Student: The target is a DUF2007 domain-containing protein from Halovibrio: MTQVVSATYNSTMQAVNAYDELISMDFPREKVFFDKDANVVKVIVPDPGQREAQEMLNRHEPVDVQITPYEE
The starting nanobody, numbered sequentially, is: QVQLQESGGGLVQAGGSLRLSCAASGGTSSLKNMAWFRQAPGKAREFAAGITVRSGVTDYEDSVKGRFTISRDNAKNTMYLQMNSLKPEDTAVYYCAAATIYRGSGYNSESYYSYWGKGTQVTVSS

Backbone model:
């Protein structure tokens, strides 16, 4: 099952650092999304990758993390 | 190893301006974040301004917003702090800091940064 892990941050600098760390760890750029206006980073991952993605996103101290099924 | 050298500190009257520089050398391709911290006499060293190396996103401590501007010249590996409308409360030793890995603490904490300059004194007289 493929999931979307979405993290919301208090500052753009936190969000950019989270985004930059994900792409530095070889997450495919087409699976990582950054919404600058909302300070949200989203990652599309299969279930085996969900824990790693959550750990990386949580390292940057998000205010909210949501996990939803990817159907699109 | 990353080495950091600050310059541009000095004595200035209130309302004046200074521009600090921080030249980075050694291992600079691994830089992720840079920041300016400051330590006023008898106080803890505190975050003043920070910048991301890849995209240039900045943040500031509330007391300096609108007066200080952090920037970076990627080609020269040099970070700057333009300080305008200086107040006596800005008197401090200013330190350049750099991180080459992402950490579990936030970018406004000293523990986020592994490399530090020796500091440059800024004194603002009334």
């Amino acid at each position: 099952m493929t999931q979307v892990v979405s993290a919301t941050y208090n500052s753009t600098m936190q969000a950019v650092n989270a985004y930059d760390e994900l792409i530095s760890m070889d997450f495919p750029r087409e699976k990582v999304f950054f919404d600058k206006d909302a300070n949200v980073v989203k990652v599309i991952v299969p279930d085996p990758g969900q824990r790693e993605a959550q750990e990386m996103l949580n390292r940057h101290e998000p205010v909210d993390v949501q996990i939803t099924p990817y159907e699109e | 190893q990353v080495q950091l050298q600050e310059s541009g500190g000095g004595l200035v009257q209130a309302g004046g301006s200074l521009r600090l520089s921080c030249a980075a050398s050694g291992g600079t391709s691994s830089l992720k974040n840079m920041a300016w911290f400051r330590q006023a006499p008898g106080k803890a060293r505190e975050f003043a301004a920070g910048i991301t190396v890849r995209s240039g996103v900045t943040d500031y401590e509330d007391s300096v917003k609108g007066r200080f501007t952090i920037s970076r010249d990627n080609a020269k590996n040099t970070m700057y702090l333009q300080m305008n409308s200086l107040k006596p409360e800005d008197t401090a030793v200013y330190y350049c800091a750099a991180a080459t890995i992402y950490r579990g603490s936030g970018y406004n904490s000293e523990s986020y940064y592994s490399y530090w300059g020796k500091g440059t004194q800024v004194t603002v007289s009334s």

Tutor: Every structure and outcome here is predicted, and none is measured.

Student: Does Ile51Leu + Thr52Leu + Val57Thr raise predicted binding?

Tutor: It doesn't; it lowers it sharply. In the starting CDR2, Thr52 and Val57 cover the target's Met13 and Val16, while Ile51 only grazes Met13. The variant has no reliable pose, so crowding at 52 or added polarity at 57 are only guesses.

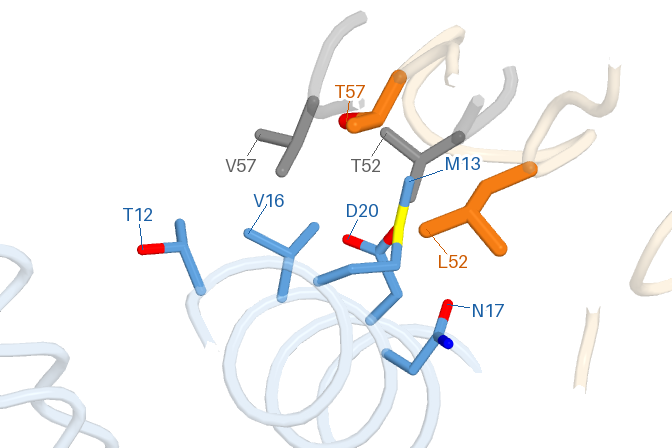
Thr52Leu and Val57Thr near target Met13 and Val16, with old side chains gray, new ones orange and target residues blue. Here and below, any dashes link polar atoms that lie close in one sampled model; the description keeps to bonds found in a majority of the models.

Student: Is Ser55Gln + Arg103Leu a predicted upgrade or downgrade?

Tutor: A downgrade. Ser55 only brushes the target's Val16 and Asp20, and Arg103 its Arg59. Such light contacts don't explain the loss, and the variant cannot be placed with confidence.

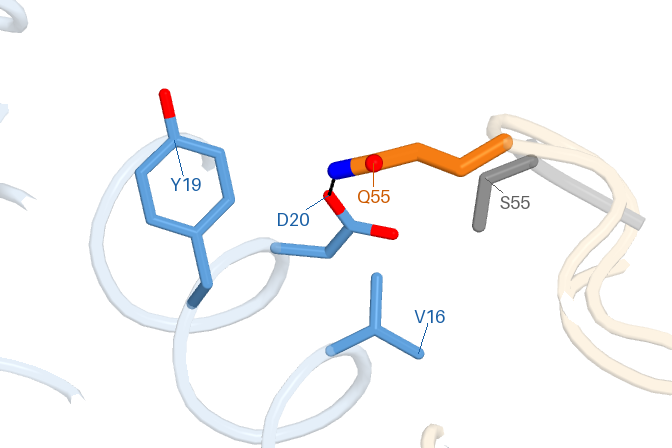
Ser55Gln beside target Val16, Tyr19 and Asp20.

Student: After Thr52Ser + Arg54Thr, is the binder expected to attach better?

Tutor: Yes, it attaches better, and this becomes the baseline. The smaller Ser52 eases away from target Met13 and Val16, and Thr54 replaces a salt bridge to target Asp20 with a hydrogen bond. Lighter contacts don't obviously explain a gain.

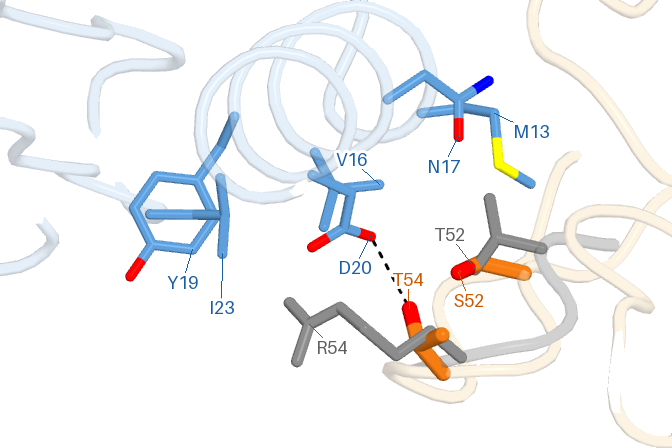
Thr52Ser and Arg54Thr near target Met13, Val16 and Asp20.

Student: Is Thr54Arg + Thr58Ser a stronger predicted binder than the baseline?

Tutor: Yes, stronger, and both carry forward. Arg54 regains its salt bridge with target Asp20, position 58 still just skims target Met13, and the binder's Asn33 now rests against that methionine. Restored charge pairing may help, but it isn't tested alone.

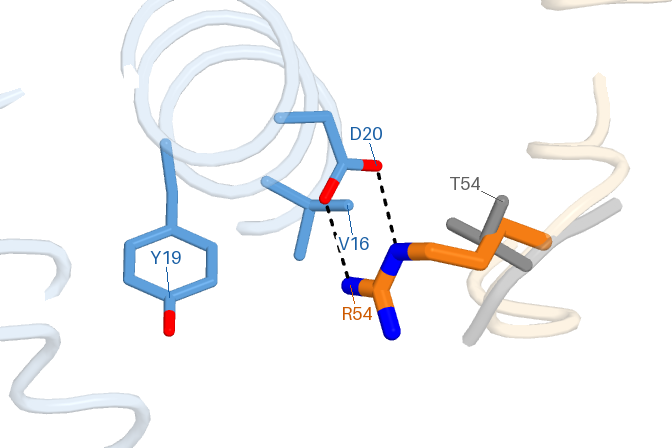
Thr54Arg beside target Val16, Tyr19 and Asp20.

Student: How does Gly104Arg alter recognition in the model?

Tutor: Recognition improves, so Arg104 stays. This CDR3 glycine hardly reaches the target's Arg59 and Glu61. Arginine lies against Arg59 and hydrogen-bonds to the backbone of target Asn58, so its length probably extends the interface.

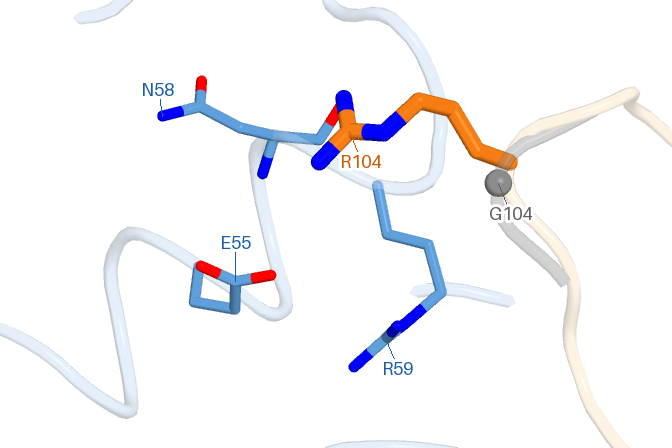
Gly104Arg near target Glu55, Asn58 and Arg59.

Student: Does Leu31Ile + Gly50Ala + Ser55Leu raise computed binding?

Tutor: It does, and all three join the baseline. Ala50 presses on target Met13, which glycine scarcely met, and Leu55 settles against target Val16 and Tyr19. Position 31 has no steady contact either way. The binder's Tyr102 also gains a hydrogen bond to target Asp20, and Arg104 meets target Glu61. Better nonpolar coverage is a plausible cause, though no substitution is isolated.

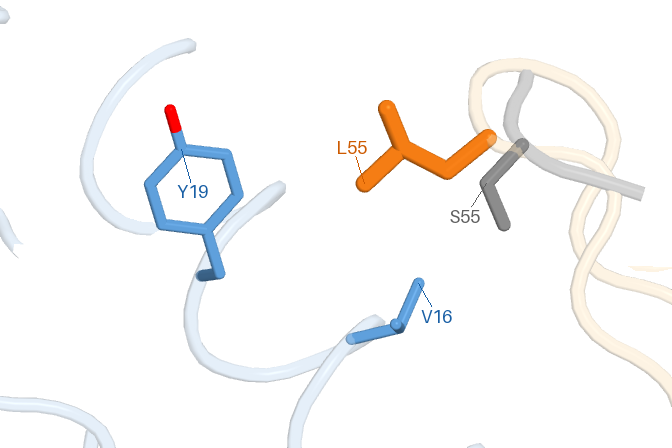
Ser55Leu beside target Val16 and Tyr19.

Student: Is Ala50Val an upgrade or a downgrade in the predictions?

Tutor: Neither; a sideways move, so Ala50 remains. Both side chains touch target Met13. The binder's Ser52 gains contact with it as Asn33 loses contact, and Tyr112 hydrogen-bonds to target Asn17. The extra bulk seems tolerated without adding anything overall.

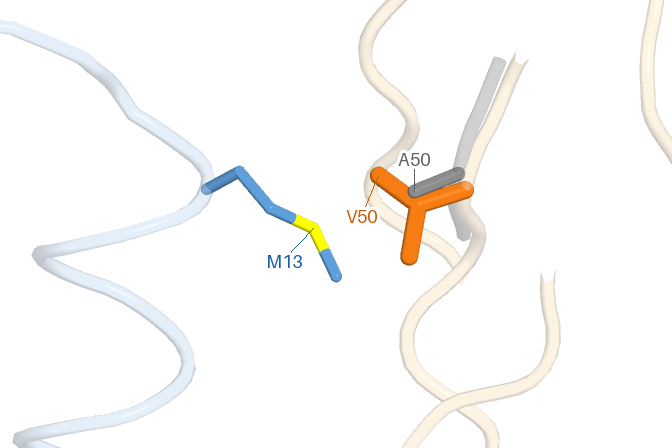
Ala50Val beside target Met13.

Student: After Asn33Leu + Ala50Gly + Arg104Gly, is attachment predicted to be better?

Tutor: No, it attaches far less well. Leucine cannot make the hydrogen bond from CDR1's Asn33 to target Asn17, and both 33 and 50 loosen around target Met13. Gly104 gives up the bond to target Asn58. The binder's Ser105 picks up target Glu61, evidently too little to offset these combined losses.

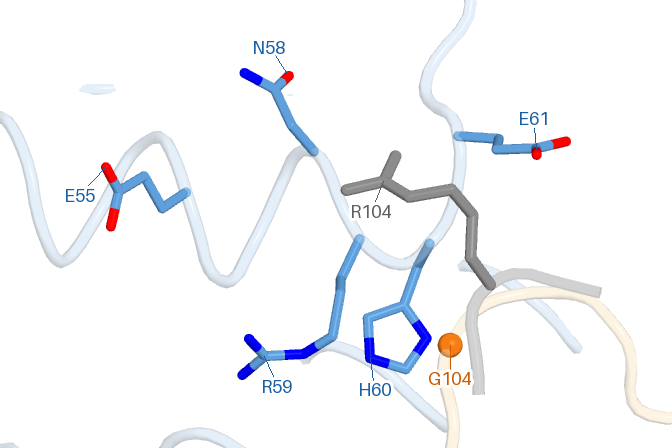
Arg104Gly near target Asn58, Arg59, His60 and Glu61.

Student: Is Asn33Tyr + Leu55Pro + Tyr107Asp expected to bind more strongly?

Tutor: No, much more weakly, with no trustworthy pose. In the baseline, Asn33 bonds to target Asn17, Leu55 covers target Val16 and Tyr19, and CDR3's Tyr107 bonds to target Ser11 while lying over Met13 and Gln14. Any of the three replacements could be responsible.

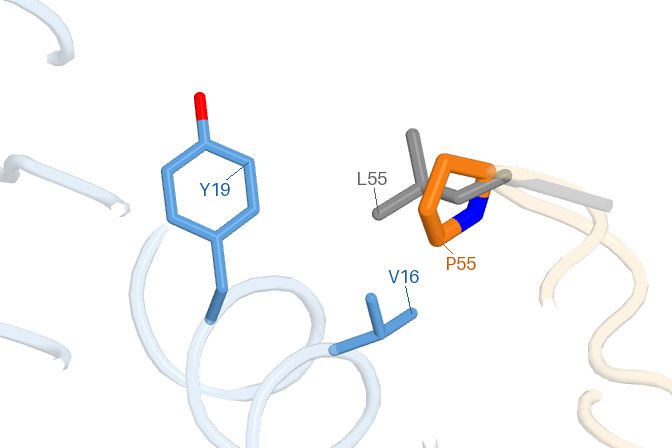
Leu55Pro, laid onto the earlier design's pose, near target Val16 and Tyr19.

Student: How does Tyr102Arg + Tyr107Phe alter predicted recognition?

Tutor: Recognition worsens greatly, and the model finds no settled arrangement. Tyr102, in CDR3, spans the target's Asn17, Asp20, Glu21 and His60, and arginine lacks its ring. Phe107 keeps a ring but lacks the hydroxyl that could bond to target Ser11. This step can't separate the two effects.

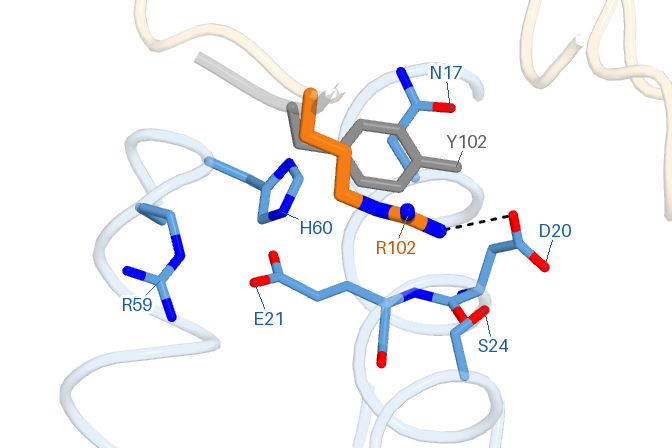
Tyr102Arg among target Asn17, Asp20, Glu21 and His60.

Student: Does Tyr102Ile raise modelled binding?

Tutor: It doesn't; it lowers it steeply. Isoleucine still meets target Asn17 and Asp20, but loses Glu21, His60 and the hydrogen bond to Asp20. The binder's Arg104 and Tyr107 lose contacts too, despite gains by Leu55 and Ser105. Tyrosine may therefore both span this surface and steady CDR3.

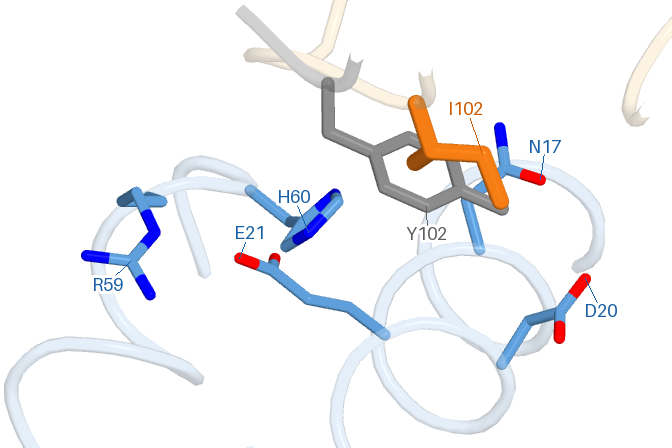
Tyr102Ile near target Asn17, Asp20, Glu21 and His60.

Student: Is Tyr102Arg + Tyr112Asn a computed upgrade or downgrade?

Tutor: A large downgrade, without a dependable pose. Tyr112 has only a glancing contact with target Asn17, so losing the broad contact of Tyr102 is the likelier cause.

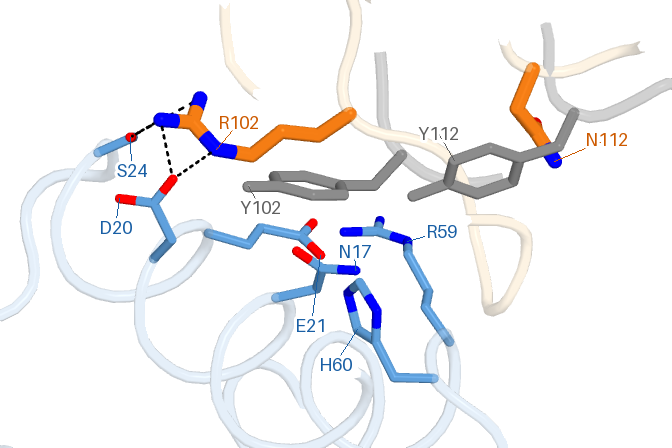
Tyr102Arg and Tyr112Asn with target Asn17, Asp20, Glu21 and His60.

Student: After Asp59Leu, should the binder attach better?

Tutor: No, it is predicted to attach much less well. Like the binder's Asp59, leucine lies against target Met13, but Asn33, Ala50 and Val57 all lose their hold on that methionine, and only Ser52 gains one. A greasier side chain seems to disturb the fit of its neighbours.

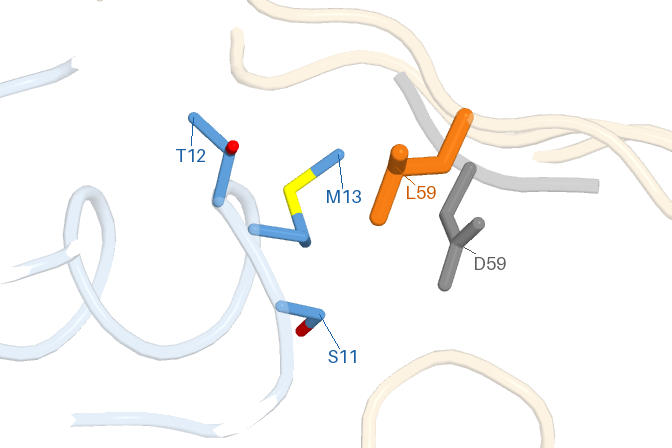
Asp59Leu near target Ser11, Thr12 and Met13.

Student: Is Val57Ser + Tyr107Leu a stronger binder in the model?

Tutor: No, far weaker, and its placement is uncertain. Serine offers less nonpolar surface than Val57 presents to target Thr12, Met13 and Val16, and leucine can't reproduce Tyr107's bond to target Ser11. Both residues flank Met13, and either loss might matter.

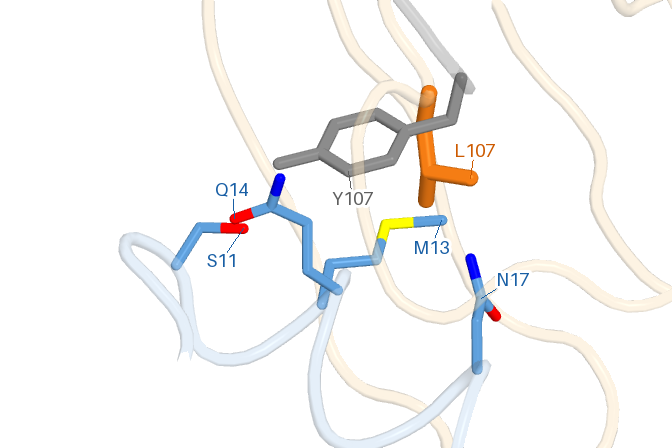
Tyr107Leu, laid onto the earlier design's pose, near target Ser11, Met13 and Gln14.

Student: How does Tyr102Arg alone alter computed recognition?

Tutor: Recognition worsens severely, again with no credible pose. Target Asp20 and Glu21 might seem to invite a positive charge, but the site appears to prefer tyrosine's flat ring and hydroxyl. This substitution could suffice to explain both earlier losses that include it.

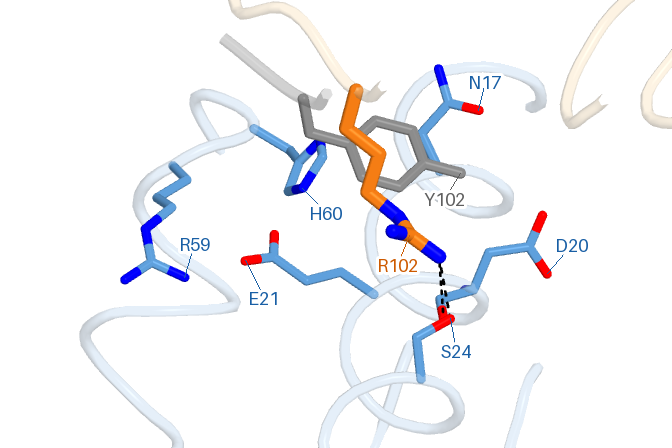
Tyr102Arg near target Asn17, Asp20, Glu21 and His60.

Student: Does Ile51Thr + Arg104Lys raise predicted binding?

Tutor: It doesn't; binding is flat, and the baseline stands. Position 51 remains at the fringe of target Met13. Lys104 only brushes target Asn58, Arg59 and Glu61, and Arg54 sits less closely against target Asp20. Arg104's backbone hydrogen bond thus looks dispensable, unless Thr51 compensates.

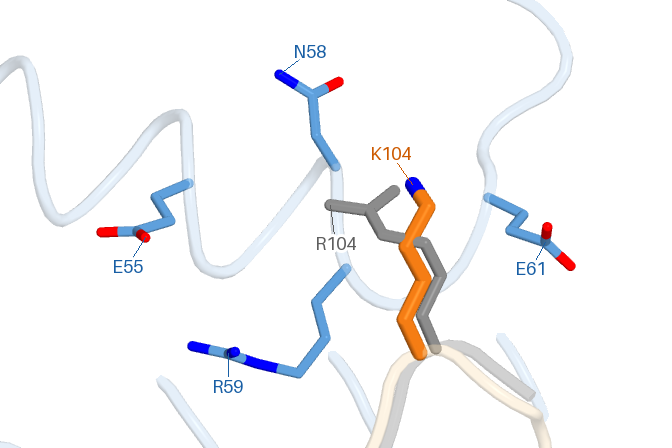
Arg104Lys near target Asn58, Arg59 and Glu61.

Student: Is Asn33Phe a predicted upgrade or downgrade?

Tutor: A large downgrade, with no convincing pose. Asn33 sits against target Met13 and bonds to target Asn17. Phenylalanine can't make that bond and may be too bulky. The variants containing leucine or tyrosine here also fare badly, consistent with a need for something small and polar.

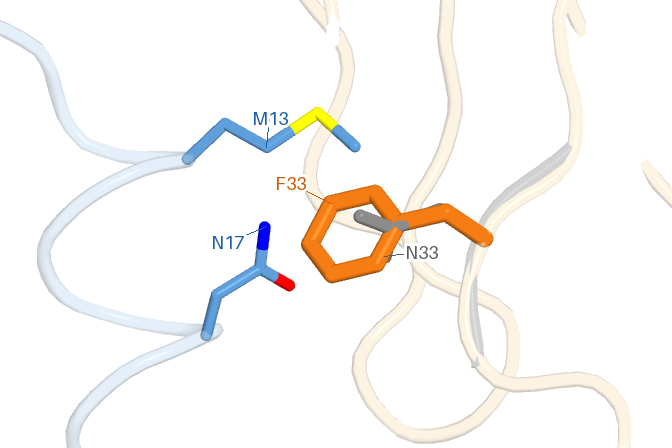
Asn33Phe, laid onto the earlier design's pose, near target Met13 and Asn17.

Student: Which design is best overall?

Tutor: The one carrying Leu31Ile + Gly50Ala + Thr52Ser + Ser55Leu + Thr58Ser + Gly104Arg. It is predicted to bind far better than the start, with a confidently modelled interface.

Its sequence is: QVQLQESGGGLVQAGGSLRLSCAASGGTSSIKNMAWFRQAPGKAREFAAAISVRLGVSDYEDSVKGRFTISRDNAKNTMYLQMNSLKPEDTAVYYCAAATIYRRSGYNSESYYSYWGKGTQVTVSS

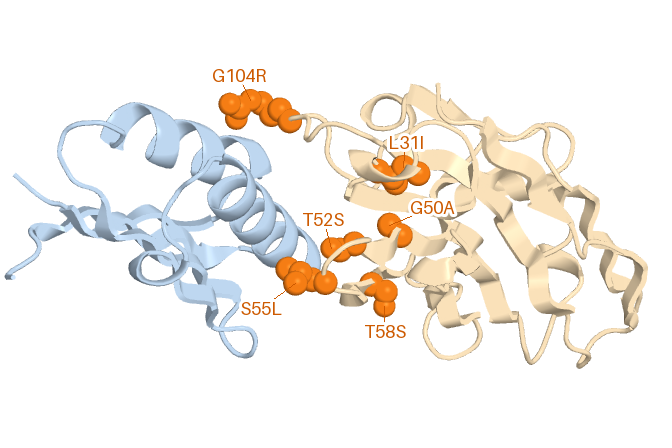
The whole final complex, target pale blue and binder pale orange, with side chains that differ from the start as orange spheres.

Student: What does this target want from a binder?

Tutor: The predictions favor a close fit along the target helix bearing Met13, Val16, Asn17 and Asp20. On the binder, that means alanine or valine at 50, Asp59 beside Met13, and nonpolar Val57 and Leu55 over Val16. Asn33 supplies a hydrogen bond to target Asn17, while Tyr102 and Arg54 engage target Asp20. Arg54 also bonds to target Ser24, though it lies near the like-charged Arg29. Tyr107 covers the target's Ser11 end, and a long, basic residue at 104 reaches toward its Asn58 and Glu61. Evidence for 54, 55, 57 and 107 comes only from combined substitutions.

The predictions disfavor bulky hydrophobic residues at 33, leucine at 59, and isoleucine or arginine at 102. Added hydrophobicity or charge seems useful only where it preserves the surrounding fit.